A binder at this site on the bacterial SHSP domain-containing protein faced two kinds of chemistry side by side: a short, charged loop, and β-strands that mix hydrophobic and polar side chains. Covering such a surface means displacing water, so any polar group that becomes buried needs a new partner.

The target sequence: MRGDPLWWMWAEACEMLRRAERLERHFFVPAAAREQSGWEPPVDVLEANGRIAITVALPGVRREDVGLGIEDDVLVITGERRPPRGLATARLVRMEIPFGRFVRRIRLPPGSWRLLHTEYADGCLSIVMERL

The starting binder, a nanobody: DVQLQASGGGSVQAGGSLRLSCVASQNISGWINLGWYRQVPGSQRERVALIFAGEPEYAGSVEGRFTISRDNAKNSIYLQMNNLKPEDSAVYYCRAKSPGTYWGQGTQVTVSS

Predicted starting complex, target first:
Amino acid sequence: MRGDPLWWMWAEACEMLRRAERLERHFFVPAAAREQSGWEPPVDVLEANGRIAITVALPGVRREDVGLGIEDDVLVITGERRPPRGLATARLVRMEIPFGRFVRRIRLPPGSWRLLHTEYADGCLSIVMERL
Amino acid sequence: DVQLQASGGGSVQAGGSLRLSCVASQNISGWINLGWYRQVPGSQRERVALIFAGEPEYAGSVEGRFTISRDNAKNSIYLQMNNLKPEDSAVYYCRAKSPGTYWGQGTQVTVSS
């Protein structure tokens, strides 16, 4: 076991990962870099019978922090997911749900569309567009 | 650029009523996030009422007394404030999030006991 070069490489890789994790916790992320790395919510888009149904996954996002608009035939969903509570006092084990500013752009098919319905429930924004 | 013009503030006695108005410079019919916030000097701006995706929400301190509404034909957002209390005194701001965030310039509400 002691003479196995694979064991040495594995032990070294594990220590490098631990060291990198500690350094990340001790450094500030610049505001400009955080803005550039804004996240995109996942979406489902379905079309039928002259309607488009869009579902946007916004887990833990407050209604007051969500915006919706149309820019040049592009539906734009914007907002911010606030950081998890207790982040400053906890050991980070895994963080896969993004936080901070988000923007999602969805190009509408050619034609004129109007907003027929919206709903916000179960951490999802639901949007129905109708062709004019 | 979107402009919001808030009005309707003033001085009233406790128990009185006021109606705040906010007129947008653009058509608001497609906007889903409209609200009223207030700020007392030395405090953070706090949400009072919100219309989001057609559903109104209220801060607990104003529920049952305040009603938020919209009139898309007039590009306007309203806050009807009934049974006003001295602790409701603040500068009130309308806000729209569409996809940018836009604020009105505020209107003072003063409730005397």

Every structure and outcome here came from computational prediction, and none was measured in an assay. Residues are numbered sequentially along each chain, not by an antibody scheme.

In the starting model, binder Asn33, Arg47, Leu50, Phe52, Glu57, Arg95 and Lys97 gathered around the target loop of Arg63, Glu64 and Asp65. Binder Ile32, Ala53 and Pro99 lay against the strands. Each variant was made from the running best, initially this design, and replaced it only if predicted to bind better.

## Variant 1: Gly30Asn

With Gly30Asn, predicted binding improved. In CDR1, glycine had only grazed target Leu68 and Leu115, whereas asparagine rested against target Ile70. Binder Ser98 also gained a hydrogen bond to the backbone of target Leu68. Adding a side chain probably let the loop reach surface that glycine could not, and this variant became the running best.

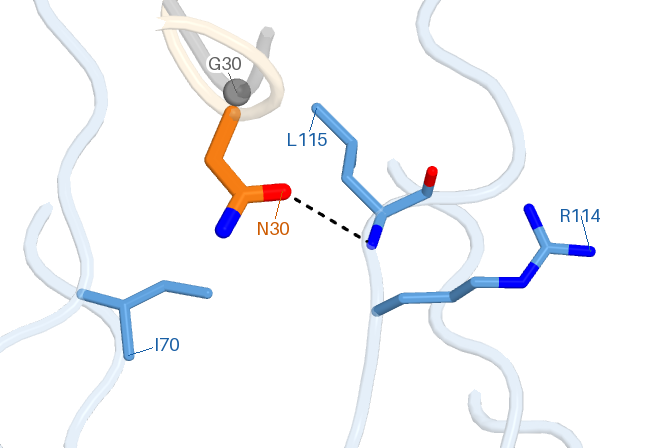
Gly30Asn beside target Ile70, Arg114 and Leu115, with the old side chain gray, the new one orange and target residues blue. In every panel, a dashed line is a polar contact in that particular model; the description keeps to bonds found in a majority of the models.

## Variant 2: Ala53Lys

The Ala53Lys variant was predicted to bind less strongly than the running best. This CDR2 alanine had sat against target Thr118 and Glu119. Lysine merely brushed target Leu115, Leu116 and Thr118, and binder Ile32 lost its contact with Thr118. A nearby glutamate did not guarantee a salt bridge, and the long, charged chain apparently gave up packing for little return.

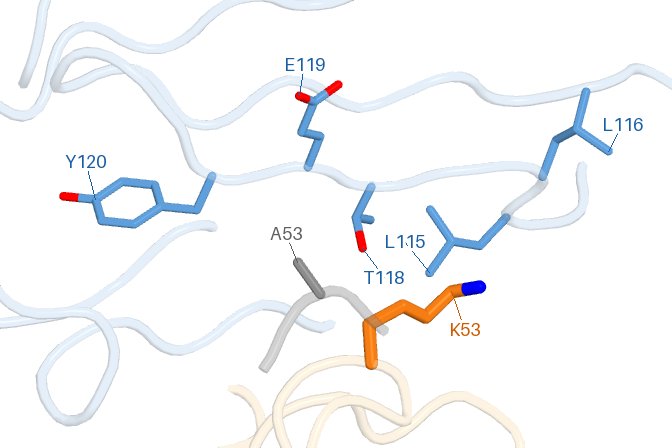
Ala53Lys with target Leu115, Leu116, Thr118, Glu119 and Tyr120.

## Variant 3: Lys97Trp

When Lys97Trp was introduced, the modelled complex was far weaker. The CDR3 lysine had lain along target Asp65, Val66 and Gly67, but with tryptophan the binder could not be placed reliably. A broad, rigid indole may not fit where a slender, flexible chain did.

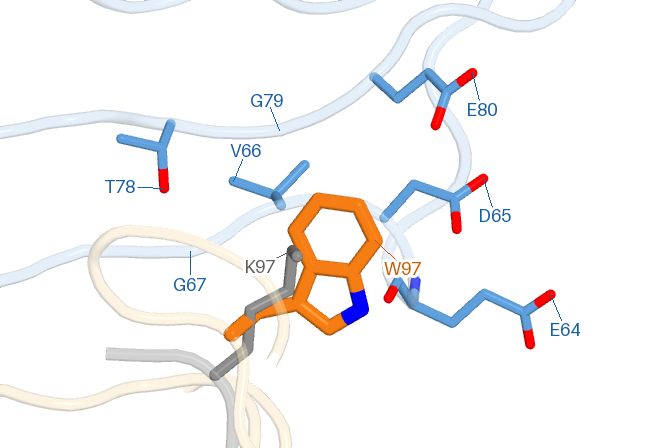
Lys97Trp near target Asp65, Val66, Gly67 and Thr78.

## Variant 4: Arg95Tyr

With Arg95Tyr, computed binding suffered badly. Arginine, in CDR3, had donated a hydrogen bond to the backbone of target Glu64, and the variant had no dependable docking geometry. Tyrosine can also donate a hydrogen bond, but its stiff ring probably could not deliver the hydroxyl to the same place.

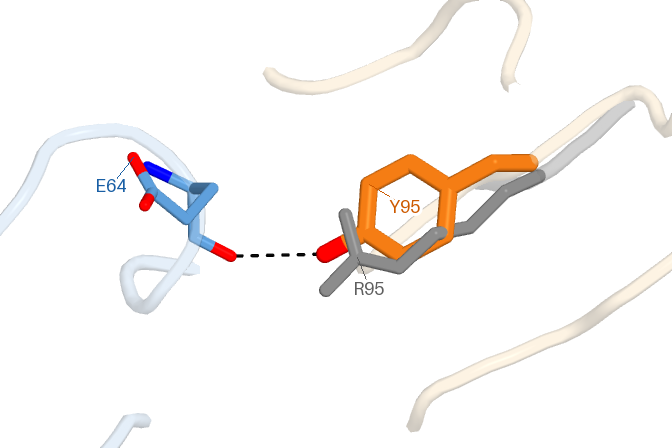
Arg95Tyr alongside target Glu64.

## Variant 5: Phe52Tyr

The Phe52Tyr variant was expected to bind far less strongly than the running best. The CDR2 phenylalanine had nestled among target Arg63, Val66 and Tyr120, and one added hydroxyl left the whole arrangement uncertain. This suggested a close-fitting site with no room, or no partner, for a polar group at the ring's tip.

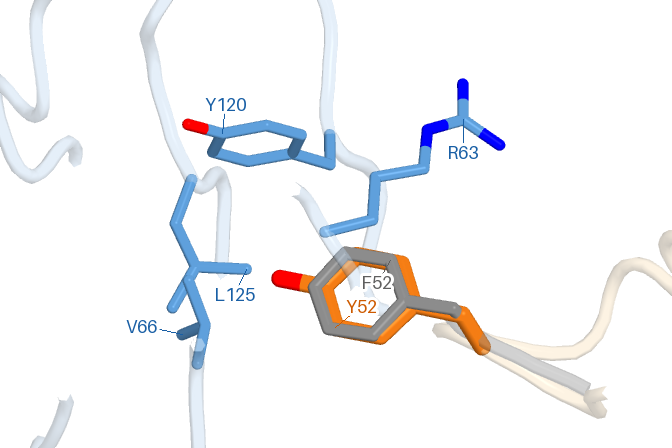
Phe52Tyr among target Arg63, Val66, Tyr120 and Leu125.

## Variant 6: Phe52Glu

Introducing Phe52Glu made the predicted complex much weaker. The ring's contacts with target Arg63, Val66 and Tyr120 gave way to no trustworthy binding mode. Glutamate could in principle have paired with the arginine, but both substitutions here pointed to a need for nonpolar packing.

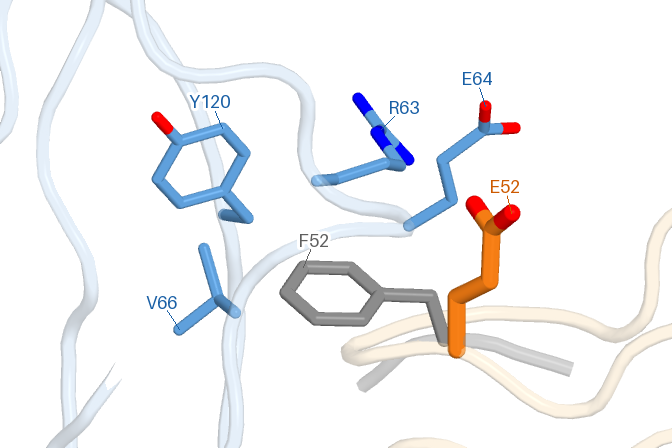
Phe52Glu with target Arg63, Glu64, Val66 and Tyr120.

## Variant 7: Ala53Ile

In the case of Ala53Ile, modelled binding improved. Isoleucine kept alanine's contacts with target Thr118 and Glu119 and added Tyr120. Elsewhere, binder Pro99 gained target Leu68, while binder Asn30 lost target Ile70 and binder Ile32 lost target Thr118. The branched hydrocarbon plausibly covered the strand well enough to outweigh those losses. Ala53Ile joined Gly30Asn in the running best.

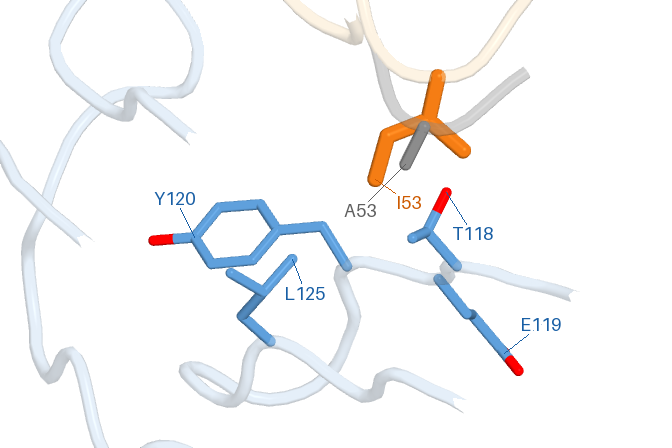
Ala53Ile beside target Thr118, Glu119, Tyr120 and Leu125.

## Variant 8: Lys97Leu

The Lys97Leu variant was predicted to bind about as strongly as the running best. Like lysine, leucine lay against target Asp65, Val66 and Gly67, although binder Pro99 lost target Leu68. The positive charge thus seemed dispensable, making size or shape the likelier trouble with tryptophan. Lysine was retained.

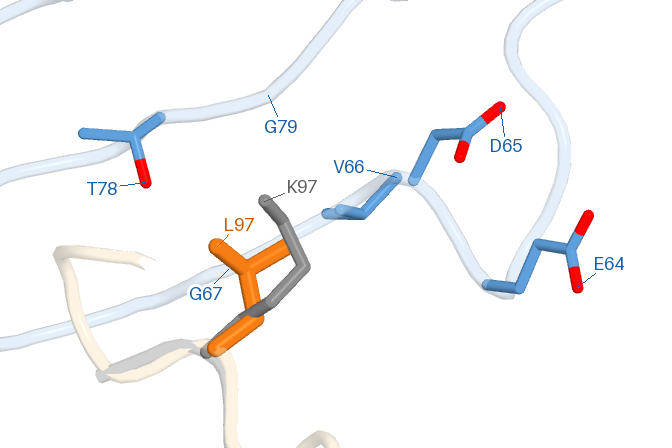
Lys97Leu near target Glu64, Asp65, Val66 and Gly67.

## Variant 9: Asn33Glu

When Asn33Glu was introduced, the computed complex was far weaker. This CDR1 asparagine had hydrogen-bonded to the backbone of target Arg63, Glu64 and Val66, and the variant found no convincing placement. Glutamate is longer and lacks the amide's donor hydrogens, so it probably could not rebuild that network. Its charge may also have been unwelcome beside the loop's acidic residues.

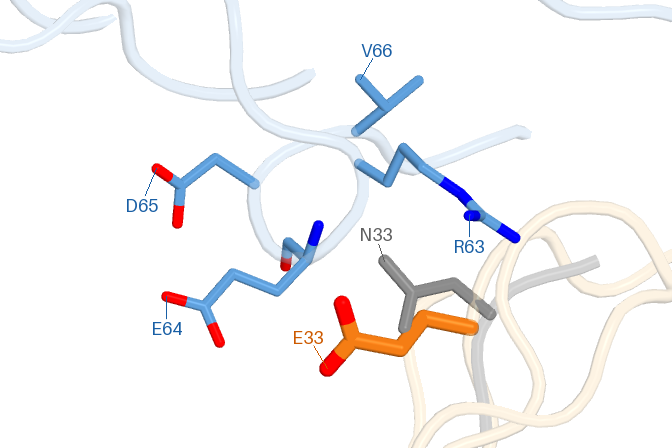
Asn33Glu, laid onto the earlier design's pose, with target Arg63, Glu64, Asp65 and Val66.

## Variant 10: Ser98Ala

With Ser98Ala, predicted binding was essentially unaffected. In the running best at this stage, the CDR3 serine only skimmed target Leu68 and Gly69, and alanine skimmed Leu68 alone. The hydroxyl appeared to contribute little, and serine stayed.

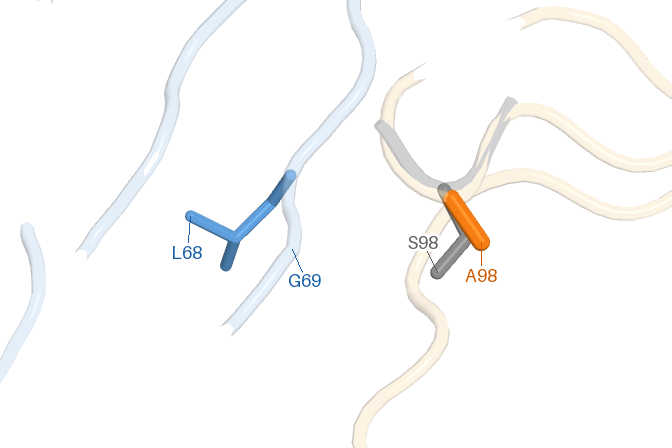
Ser98Ala next to target Leu68 and Gly69.

## Variant 11: Ile32Tyr

The Ile32Tyr variant bound far less strongly than the running best in the prediction. Isoleucine, in CDR1, had leaned on target Leu68, whereas tyrosine left the binder's position unresolved. An aromatic ring may have been too bulky for this compact aliphatic contact.

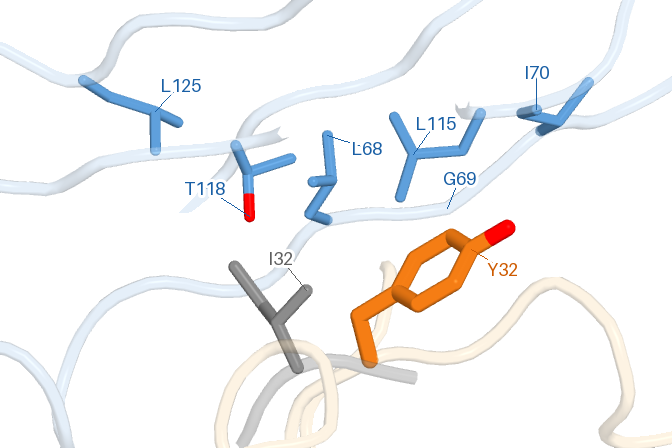
Ile32Tyr among target Leu68, Ile70, Leu115 and Thr118.

## Variant 12: Pro99Ala

Once Pro99Ala was introduced, the modelled complex was tighter. The CDR3 proline had touched target Leu68, Gly69, Val76 and Thr78, with its backbone hydrogen-bonded to Thr78. Alanine met target Glu71 and Val76, and the backbone of binder Ser98 took over the bond to Thr78. Binder Asn30 regained target Ile70, while binder Lys97 lost target Gly67. Removing proline's ring constraint may have let the loop settle more comfortably along the strands. This variant became the running best.

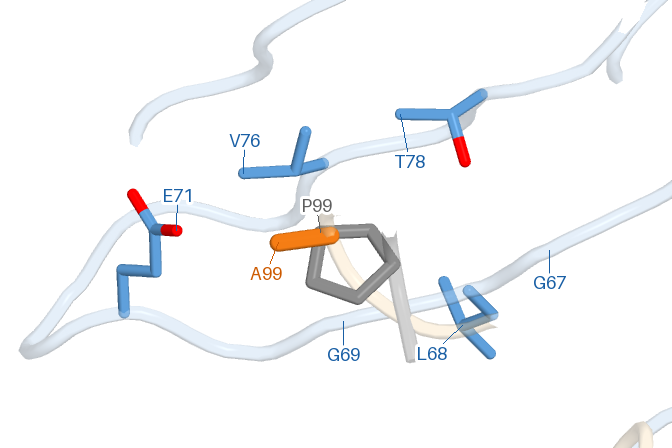
Pro99Ala with target Leu68, Gly69, Glu71, Val76 and Thr78.

## Variant 13: Asn30Gly

With the reversion Asn30Gly, predicted binding suffered. Asparagine had been resting on target Ile70 and Leu115, and glycine made only glancing contact with target Leu68 and Leu115. The side chain evidently still mattered after the changes in the other loops, and it was kept.

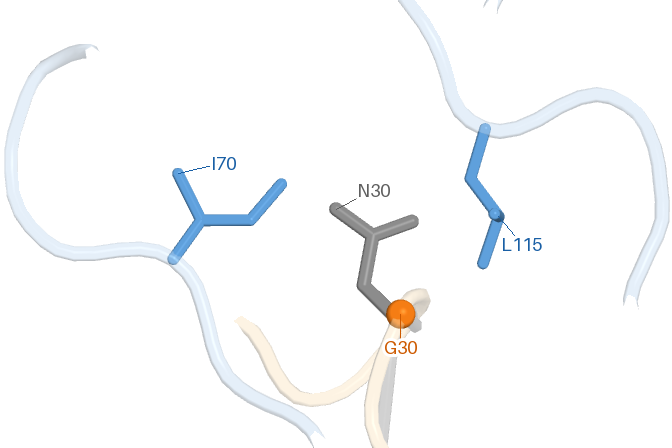
Asn30Gly beside target Ile70 and Leu115.

## Variant 14: Leu50Phe

The Leu50Phe variant was computed to bind about as strongly as the running best. The CDR2 leucine had contacted target Glu64, and phenylalanine reached Arg63 as well. There seemed to be room for a ring, but little to gain from more hydrocarbon against these charged residues. Leucine remained.

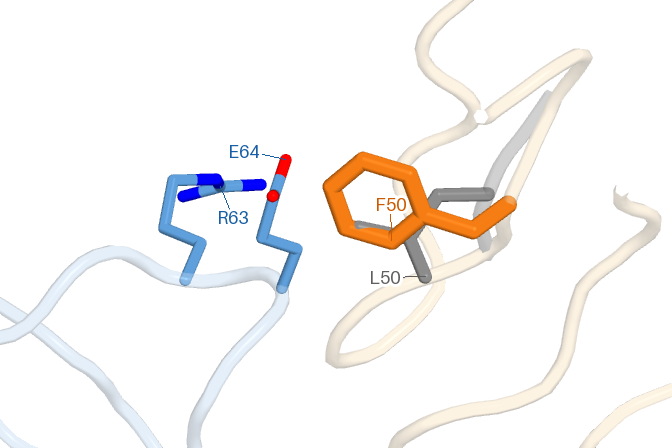
Leu50Phe alongside target Arg63 and Glu64.

## Variant 15: Ile32Trp

When Ile32Trp was introduced, the predicted complex was much weaker. Where isoleucine had met only target Leu68, tryptophan touched Leu68, Gly69, Ile70, Leu75 and Leu115 and formed a backbone-to-backbone hydrogen bond with Leu68. Binder Asn30 gained a similar bond with target Ile70, binder Trp31 reached target Glu71, and binder Ile53 reached target Leu68. However, Asn30 lost target Leu115, and Ile53 lost target Glu119 and Tyr120.

The contacts alone did not explain so large a drop. As with tyrosine, bulk may have been the problem, here shifting the binder from its preferred seat. The substitution was not kept.

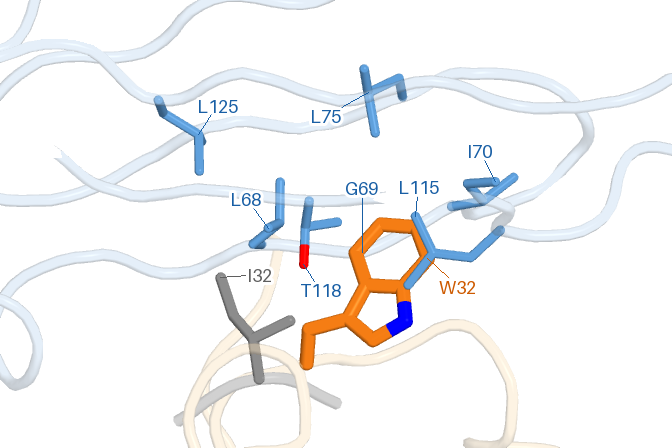
Ile32Trp among target Leu68, Gly69, Ile70, Leu75 and Leu115.

## Variant 16: Ile53Leu

With Ile53Leu, modelled binding suffered. Both isomers contacted target Thr118, Glu119 and Tyr120, and binder Lys97 even regained target Gly67, so the contacts offered no clear cause. Isoleucine branches nearer the backbone, which may have given a better fit, and it stayed in place.

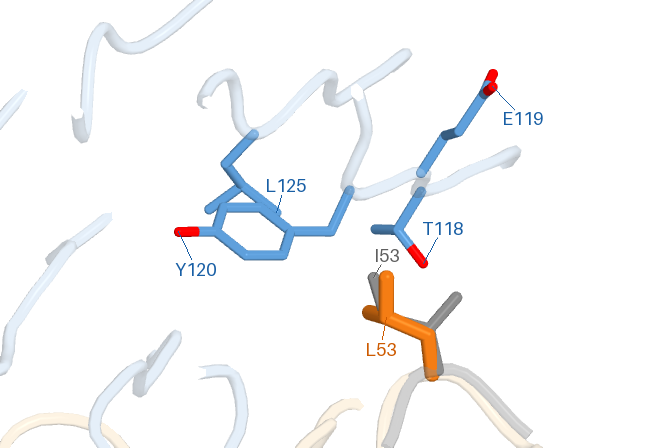
Ile53Leu beside target Thr118, Glu119, Tyr120 and Leu125.

## The resulting design and its lessons

The overall best was variant 12, carrying Gly30Asn + Ala53Ile + Pro99Ala. It was predicted to bind far better than the starting nanobody, with a confidently modelled interface.

Its sequence: DVQLQASGGGSVQAGGSLRLSCVASQNISNWINLGWYRQVPGSQRERVALIFIGEPEYAGSVEGRFTISRDNAKNSIYLQMNNLKPEDSAVYYCRAKSAGTYWGQGTQVTVSS

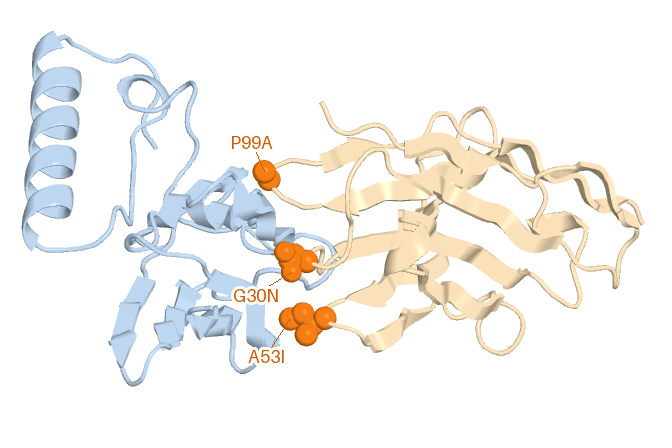
The whole final complex, with the target pale blue, the binder pale orange and the side chains that differ from the start as orange spheres.

At the target's charged loop, the predictions favored hydrogen bonds to the backbone from binder Asn33 and Arg95, with the nonpolar ring of binder Phe52 among target Arg63, Val66 and Tyr120. Salt bridges joined binder Arg47 to target Glu64, and binder Glu55 and Glu57 to target Arg63, although no variant tested their worth.

Along the strands, the predictions favored modestly sized binder side chains: asparagine over glycine at 30, isoleucine at 32 and 53, and alanine over proline at 99. They tolerated phenylalanine at 50, leucine at 97 and alanine at 98 without gain. They disfavored large aromatics at 32 and 97, tyrosine or glutamate at 52, lysine or leucine at 53, glutamate at 33 and tyrosine at 95. Overall, they rewarded a close fit that preserved the hydrogen bonds to the target's loop more than they rewarded added bulk.